User: The target is a heavy-metal-associated domain-containing protein from Chitinophaga.

Target sequence: MKNQIFNVPTMKSAHCQATVTKAIEAVEGAGIQHIGPGTVTVTLASDDLQETVFTAIEKAGYRVHLNEQ

Starting nanobody: QVQLVESGGRLVQTGGSLRLSCAASGDTSSLKKMGWFRQAPGKEREFVAAILLSSRMVYYADSVAGRFTISRDNAKNTVALQMNSLKPEDTAIYYCAASTTKKGKAPYDYWGQGTQVTVSS

Model: The structures and binding effects here come from a prediction model, so they are presumably sensible guesses, but none is a measurement.

User: Numbering sequentially along each chain, the binder's Lys33 in CDR1 forms a salt bridge with the target's Glu68. What does K33N do?

Model: It brings a large predicted loss, and the nanobody has no reliable placement on the target. Asparagine is shorter and neutral, so it probably cannot replace the charge pairing.

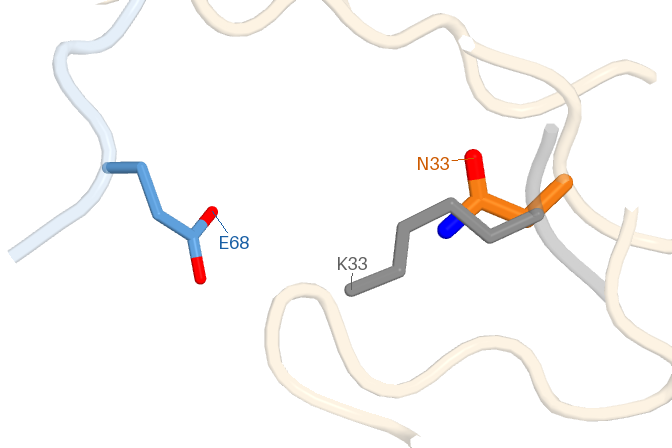
K33N beside target Glu68, with the old side chain gray, the new one orange and target residues blue. In every panel, a dashed line is a polar contact in that particular model; the text counts only contacts that most of the models share.

User: What about K105S? This CDR3 lysine rests against the target's Gln69.

Model: The modelled interaction gets much weaker. No trustworthy arrangement emerges, so the new contacts are unknown, but serine may be too short to reach the end of the target's chain.

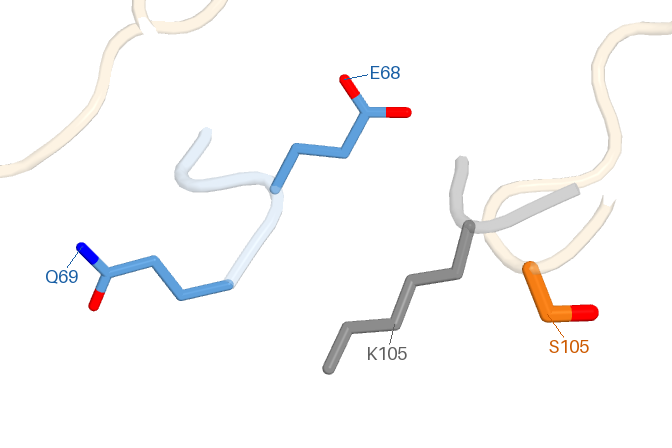
K105S overlaid on the baseline pose, with target Glu68 and Gln69.

User: Tyr59 in CDR2 lies against the target's Leu66. How does Y59N fare?

Model: The swap is predicted to be very damaging, and the binding geometry becomes uncertain. A small polar amide is probably a poor substitute for a ring covering a leucine.

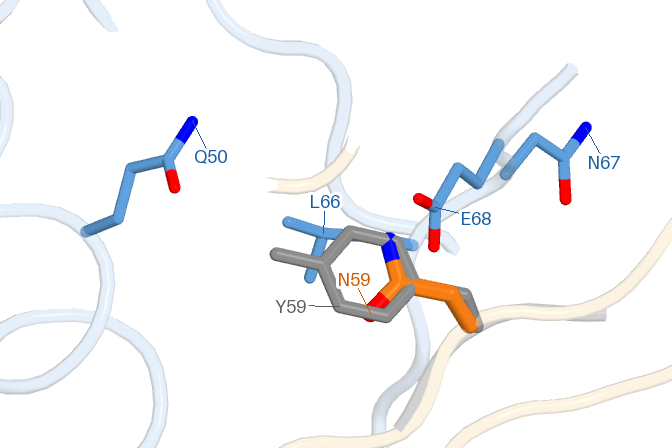
Y59N with target Gln50, Leu66, Asn67 and Glu68.

User: K33W puts an aromatic in place of the lysine paired with target Glu68. What happens?

Model: This variant is expected to be a far weaker binder, with no dependable pose. Neither asparagine nor tryptophan can stand in for lysine, which suggests that its charge matters here.

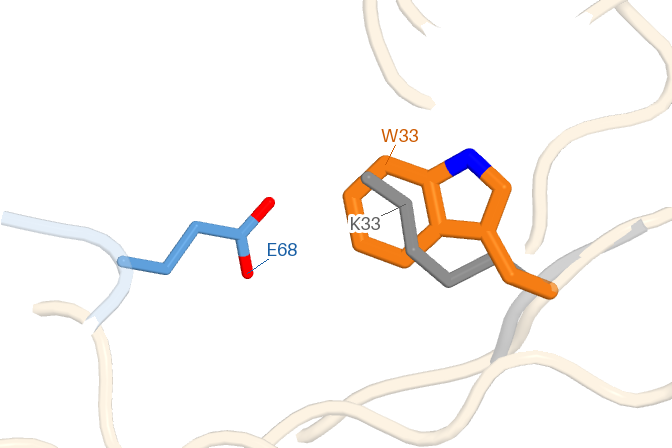
K33W superimposed on the baseline pose, beside target Glu68.

User: Met57 in CDR2 sits among the target's Gln50, Glu51, Phe54 and Leu66. What does M57Y give?

Model: A large predicted loss, with the complex left poorly defined. Methionine can bend into the space between the target's helix and loop, where a rigid ring may not fit.

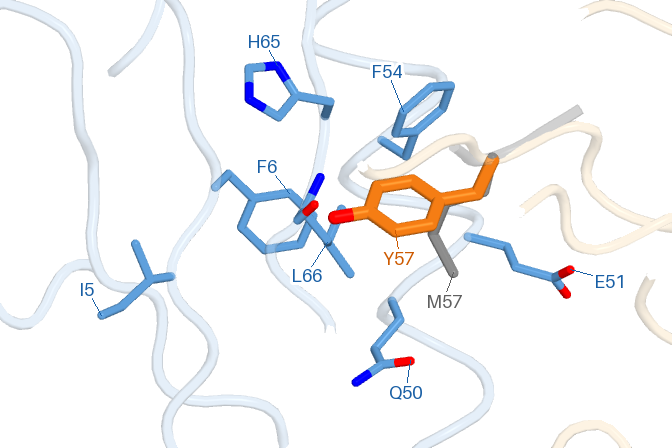
M57Y laid over the baseline pose, with target residues including Gln50, Glu51, Phe54 and Leu66.

User: And K102L, at the CDR3 lysine that forms a salt bridge with target Glu51?

Model: It is predicted to be very harmful. Leu102 only grazes the target's Gln69, and the binder's Lys105 loses its own contact with that residue. The salt bridge probably helps hold CDR3 in position.

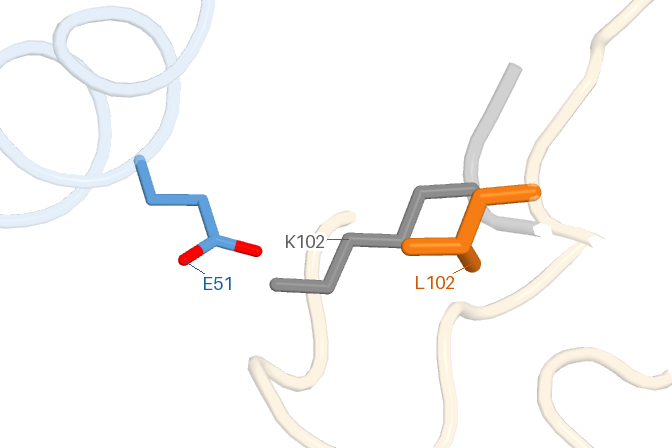
K102L with target Glu51.

User: Leu52 in CDR2 also touches the target's Glu51. How does L52K turn out?

Model: The modelled interaction gets far weaker, and no clear docking arrangement remains. A nearby glutamate does not guarantee that lysine will suit: it may be partly buried here, or crowd the binder's other lysines.

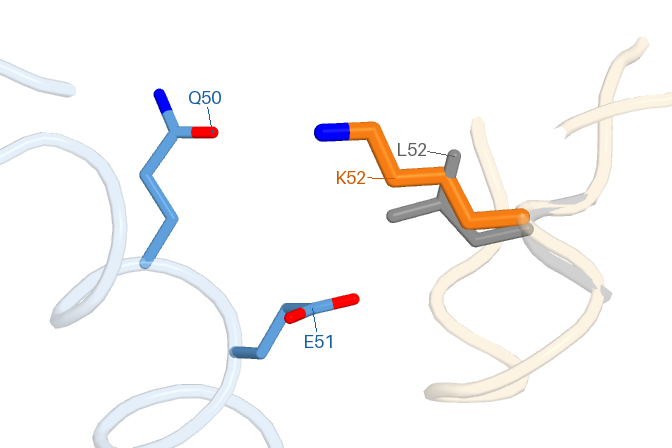
L52K overlaid on the baseline pose, with target Gln50 and Glu51.

User: Val58 in CDR2 contacts the target's Phe54 and His65, and its backbone hydrogen-bonds to that of Leu66. What about V58L?

Model: It is predicted to be tolerated, with essentially no change, so the baseline keeps valine. Leu58 makes the same contacts, and binder Lys102 now also leans on target Glu51. The backbone bond needs no particular side chain, and either aliphatic residue seems adequate.

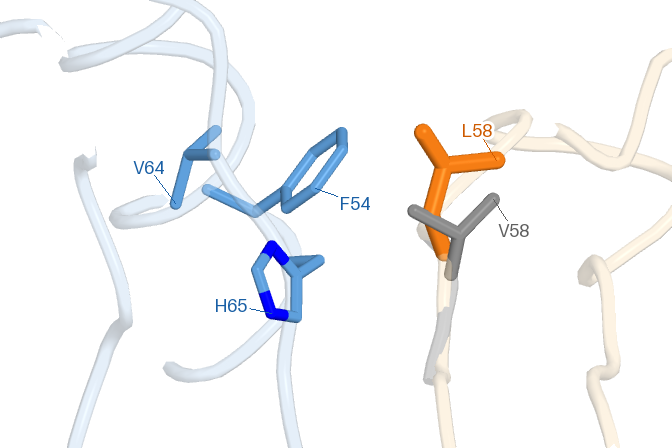
V58L with target Phe54, Val64 and His65.

User: K102E reverses the charge of the CDR3 lysine paired with target Glu51. What follows?

Model: A much weaker binder is expected. Glu102 lies close to Glu51, and the binder's Leu52 loses contact with that target residue. Repulsion probably contributes, though the leucine variant suggests that losing the positive charge is already costly.

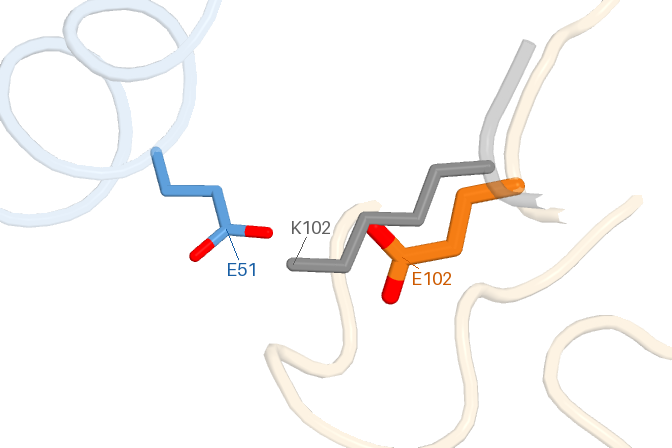
K102E with target Glu51.

User: Ser55 in CDR2 touches the target's Glu51 and hydrogen-bonds to it. What does S55P do?

Model: It gives a predicted loss. Pro55 still touches Glu51 but cannot donate a hydrogen bond, and the bond from binder Asp62 to target Asn67 also disappears. The missing donor is a likely cause, and proline may also strain the loop.

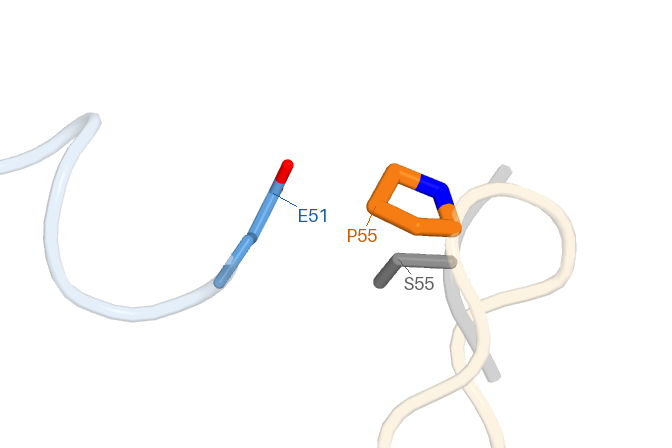
S55P with target Glu51.

User: What if the CDR3 lysine against target Gln69 becomes tryptophan, K105W?

Model: That is predicted to be highly damaging, and the nanobody's position is left unresolved. Since small and bulky replacements both fare poorly, lysine's flexible reach or its charge, near the target's Glu68 and chain end, may be what counts.

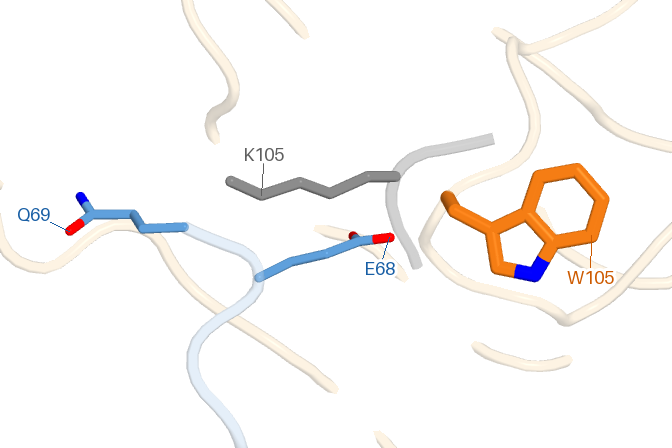
K105W superimposed on the baseline pose, with target Glu68 and Gln69.

User: Arg56 in CDR2 only brushes the target's Phe54. How does R56V compare?

Model: The modelled interaction gets weaker. Val56 settles against Phe54, but the binder's Val58 loses its contact with that ring. The new contact may simply displace a more useful one.

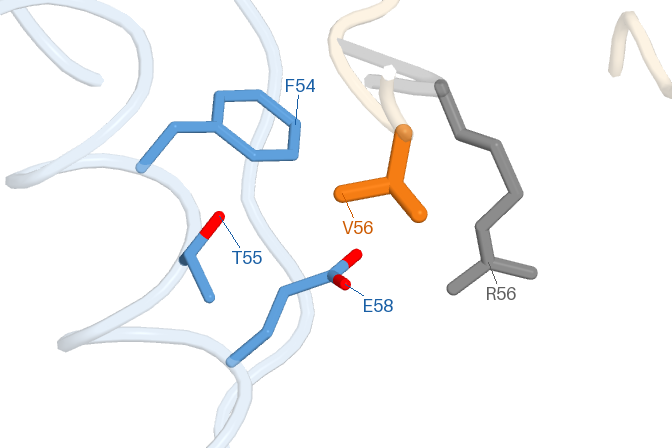
R56V with target Phe54, Thr55 and Glu58.

User: Y59F removes the hydroxyl from the CDR2 tyrosine on target Leu66. What is the result?

Model: A predicted gain, and this variant becomes the baseline. Phe59 touches the target's Asn67 as well as Leu66, although binder Asp62 loses its hydrogen bond to Asn67. Together with Y59N, this suggests that the ring is the useful part and sits better without the hydroxyl.

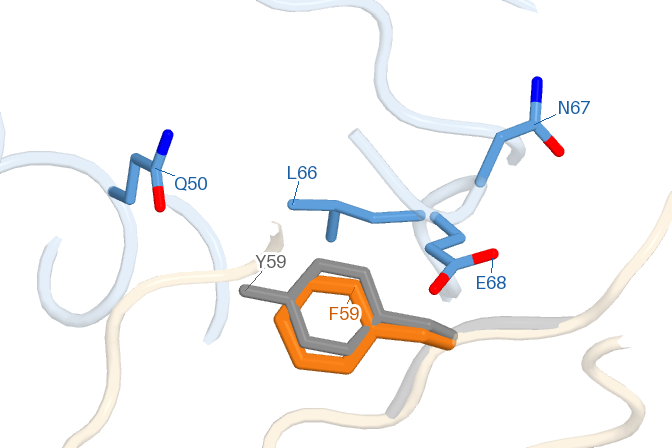
Y59F with target Gln50, Leu66, Asn67 and Glu68.

User: On that baseline, what does M57I do to the methionine among target Gln50, Glu51, Phe54 and Leu66?

Model: The swap is predicted to be very harmful. Ile57 keeps those neighbours, but Glu51 loses its contact with binder Leu52, its hydrogen bond from Ser55 and its salt bridge with Lys102. Branching close to the backbone may shift the binder enough to disrupt this network.

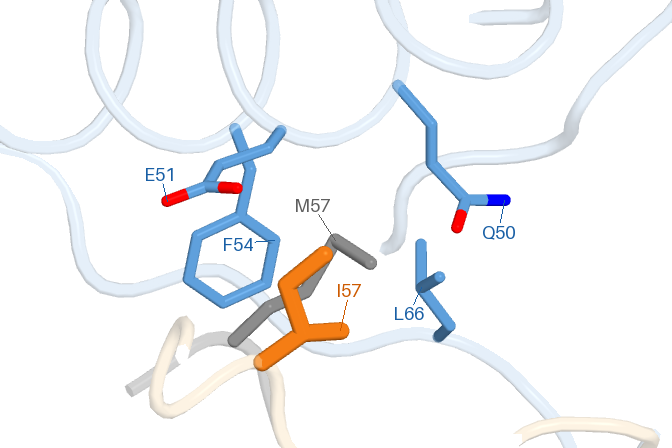
M57I with target Gln50, Glu51, Phe54 and Leu66.

User: Lys103 in CDR3 makes no consistent contact with the target. What about K103Y?

Model: It is predicted to be advantageous and joins Y59F in the baseline. Tyr103 lies against the target's Asp47 and Gln50 and hydrogen-bonds to Glu51, while the bond from binder Asp62 to target Asn67 returns. Tyrosine probably suits this polar helix by offering both a broad surface and a donor.

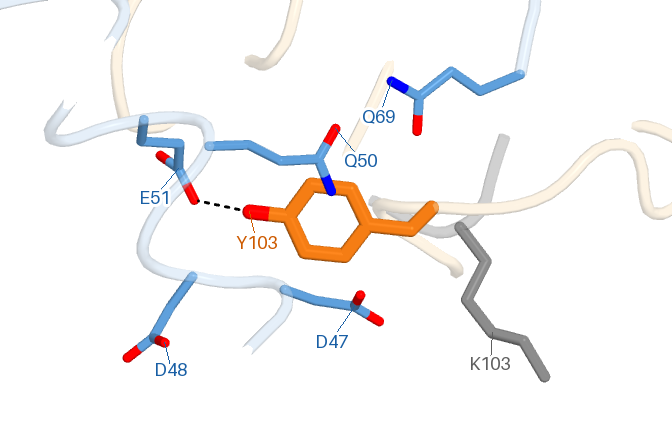
K103Y with target Asp47, Asp48, Gln50, Glu51 and Gln69.

User: In this baseline, Ser54 in CDR2 hydrogen-bonds to target Glu51. How does S54L fare?

Model: The modelled interaction gets stronger, so this swap is carried forward too. Leu54 has no lasting target contact, but binder Lys102 gains a salt bridge to target Asp48 and rests against Glu51. The benefit may be indirect, since leucine's own contacts do not explain it.

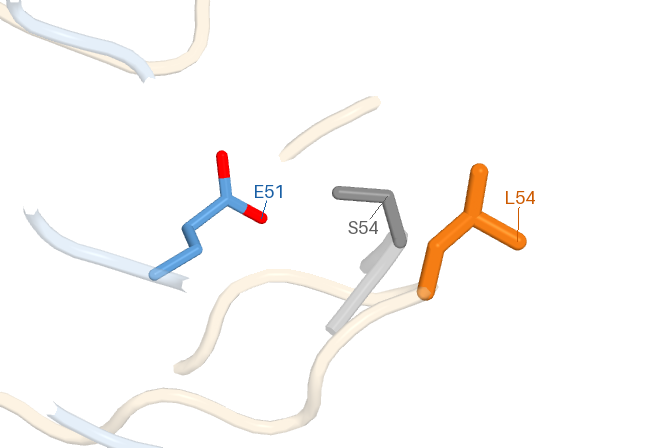
S54L with target Glu51.

User: What does M57F do at the methionine between the target's helix and Leu66?

Model: It causes a large predicted loss and leaves no credible pose. With tyrosine, isoleucine and phenylalanine all faring badly, the site appears to need a flexible, unbranched side chain.

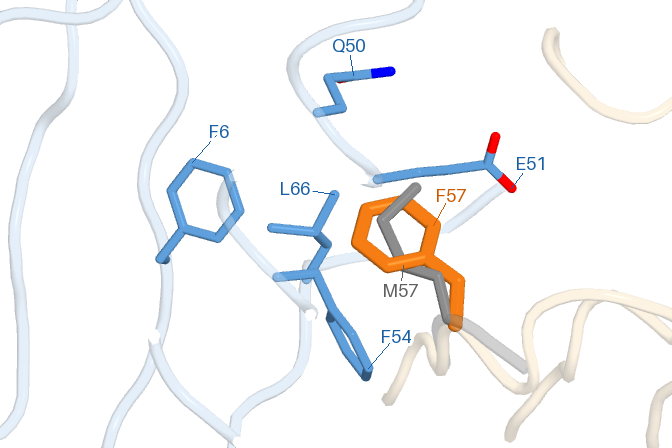
M57F with target Phe6, Gln50, Glu51, Phe54 and Leu66.

User: The binder's Lys105 now lies along both Glu68 and Gln69 of the target. And K105N?

Model: This variant is expected to be a weaker binder. Asn105 makes no persistent contact with the target, which again points to lysine's length and perhaps its charge.

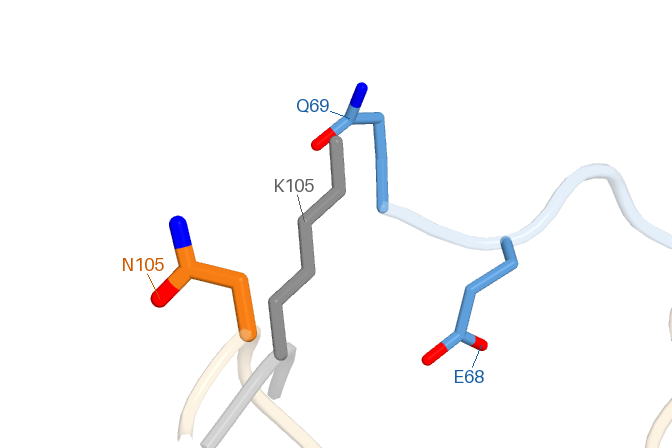
K105N with target Glu68 and Gln69.

User: The binder's Tyr103 touches target Asp47 and Gln50, and hydrogen-bonds to Glu51 and the Asp47 backbone. What does Y103S do?

Model: It is predicted to be harmful. Ser103 merely skims target Gln69. Binder Lys102 loses its salt bridge with Asp48 and its close fit against Glu51, and binder Lys105 comes away from Glu68. The ring probably both carries the hydroxyl to the helix and steadies CDR3.

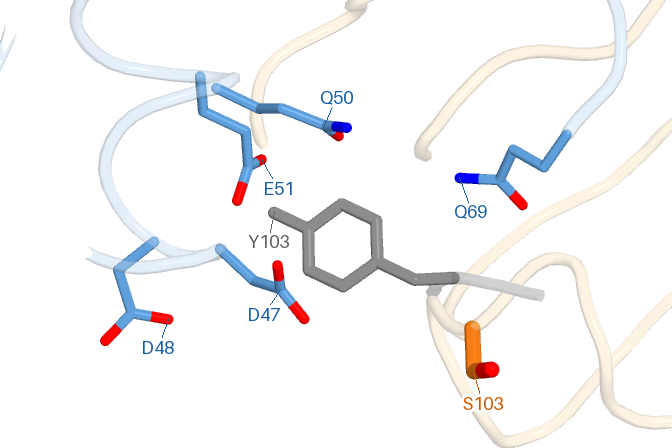
Y103S with target Asp47, Asp48, Gln50, Glu51 and Gln69.

User: Which design comes out best, and what does this target want from a binder?

Model: The best is S54L/Y59F/K103Y, which has a confidently modelled interface and is expected to be a far stronger binder than the starting nanobody.

Final sequence: QVQLVESGGRLVQTGGSLRLSCAASGDTSSLKKMGWFRQAPGKEREFVAAILLLSRMVFYADSVAGRFTISRDNAKNTVALQMNSLKPEDTAIYYCAASTTKYGKAPYDYWGQGTQVTVSS

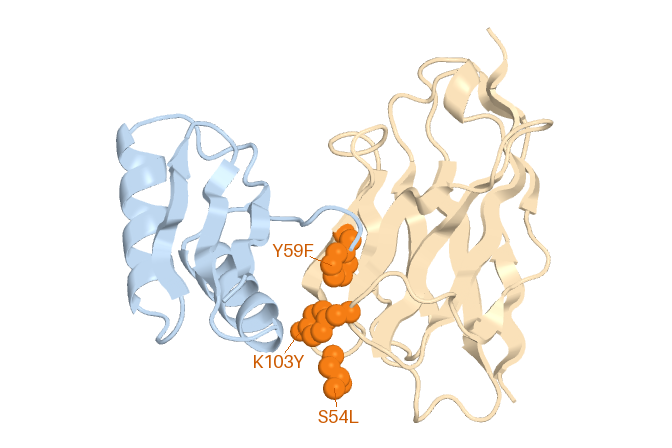
The whole final complex, with the target pale blue, the binder pale orange and the side chains changed by S54L/Y59F/K103Y as orange spheres.

The predictions favor a binder that spans the target's acidic helix and the loop at the end of its chain, with a flexible methionine at binder position 57 between them. On the helix, target Glu51 is the hub. The binder meets it with a nonpolar leucine at 52, a small hydrogen-bond donor at 55, a positive charge at 102 that also reaches target Asp48, and a tyrosine at 103. Leucine is preferred to serine at 54, apparently indirectly.

Along the loop, the backbones of binder Val58 and Tyr60 pair with target Leu66, and leucine serves about as well at 58. The predictions favor a nonpolar ring at 59 and a long, positive side chain at 105. From the framework, Phe47 touches target Glu68 and Asp62 hydrogen-bonds to target Asn67. Binder Lys33 also looks worth keeping, although its salt bridge is not among the final contacts.

They argue against replacing the lysines at 33, 102 and 105, putting a ring or branch at 57, or introducing lysine at 52, proline at 55, valine at 56, or a small polar residue at 59 or 103.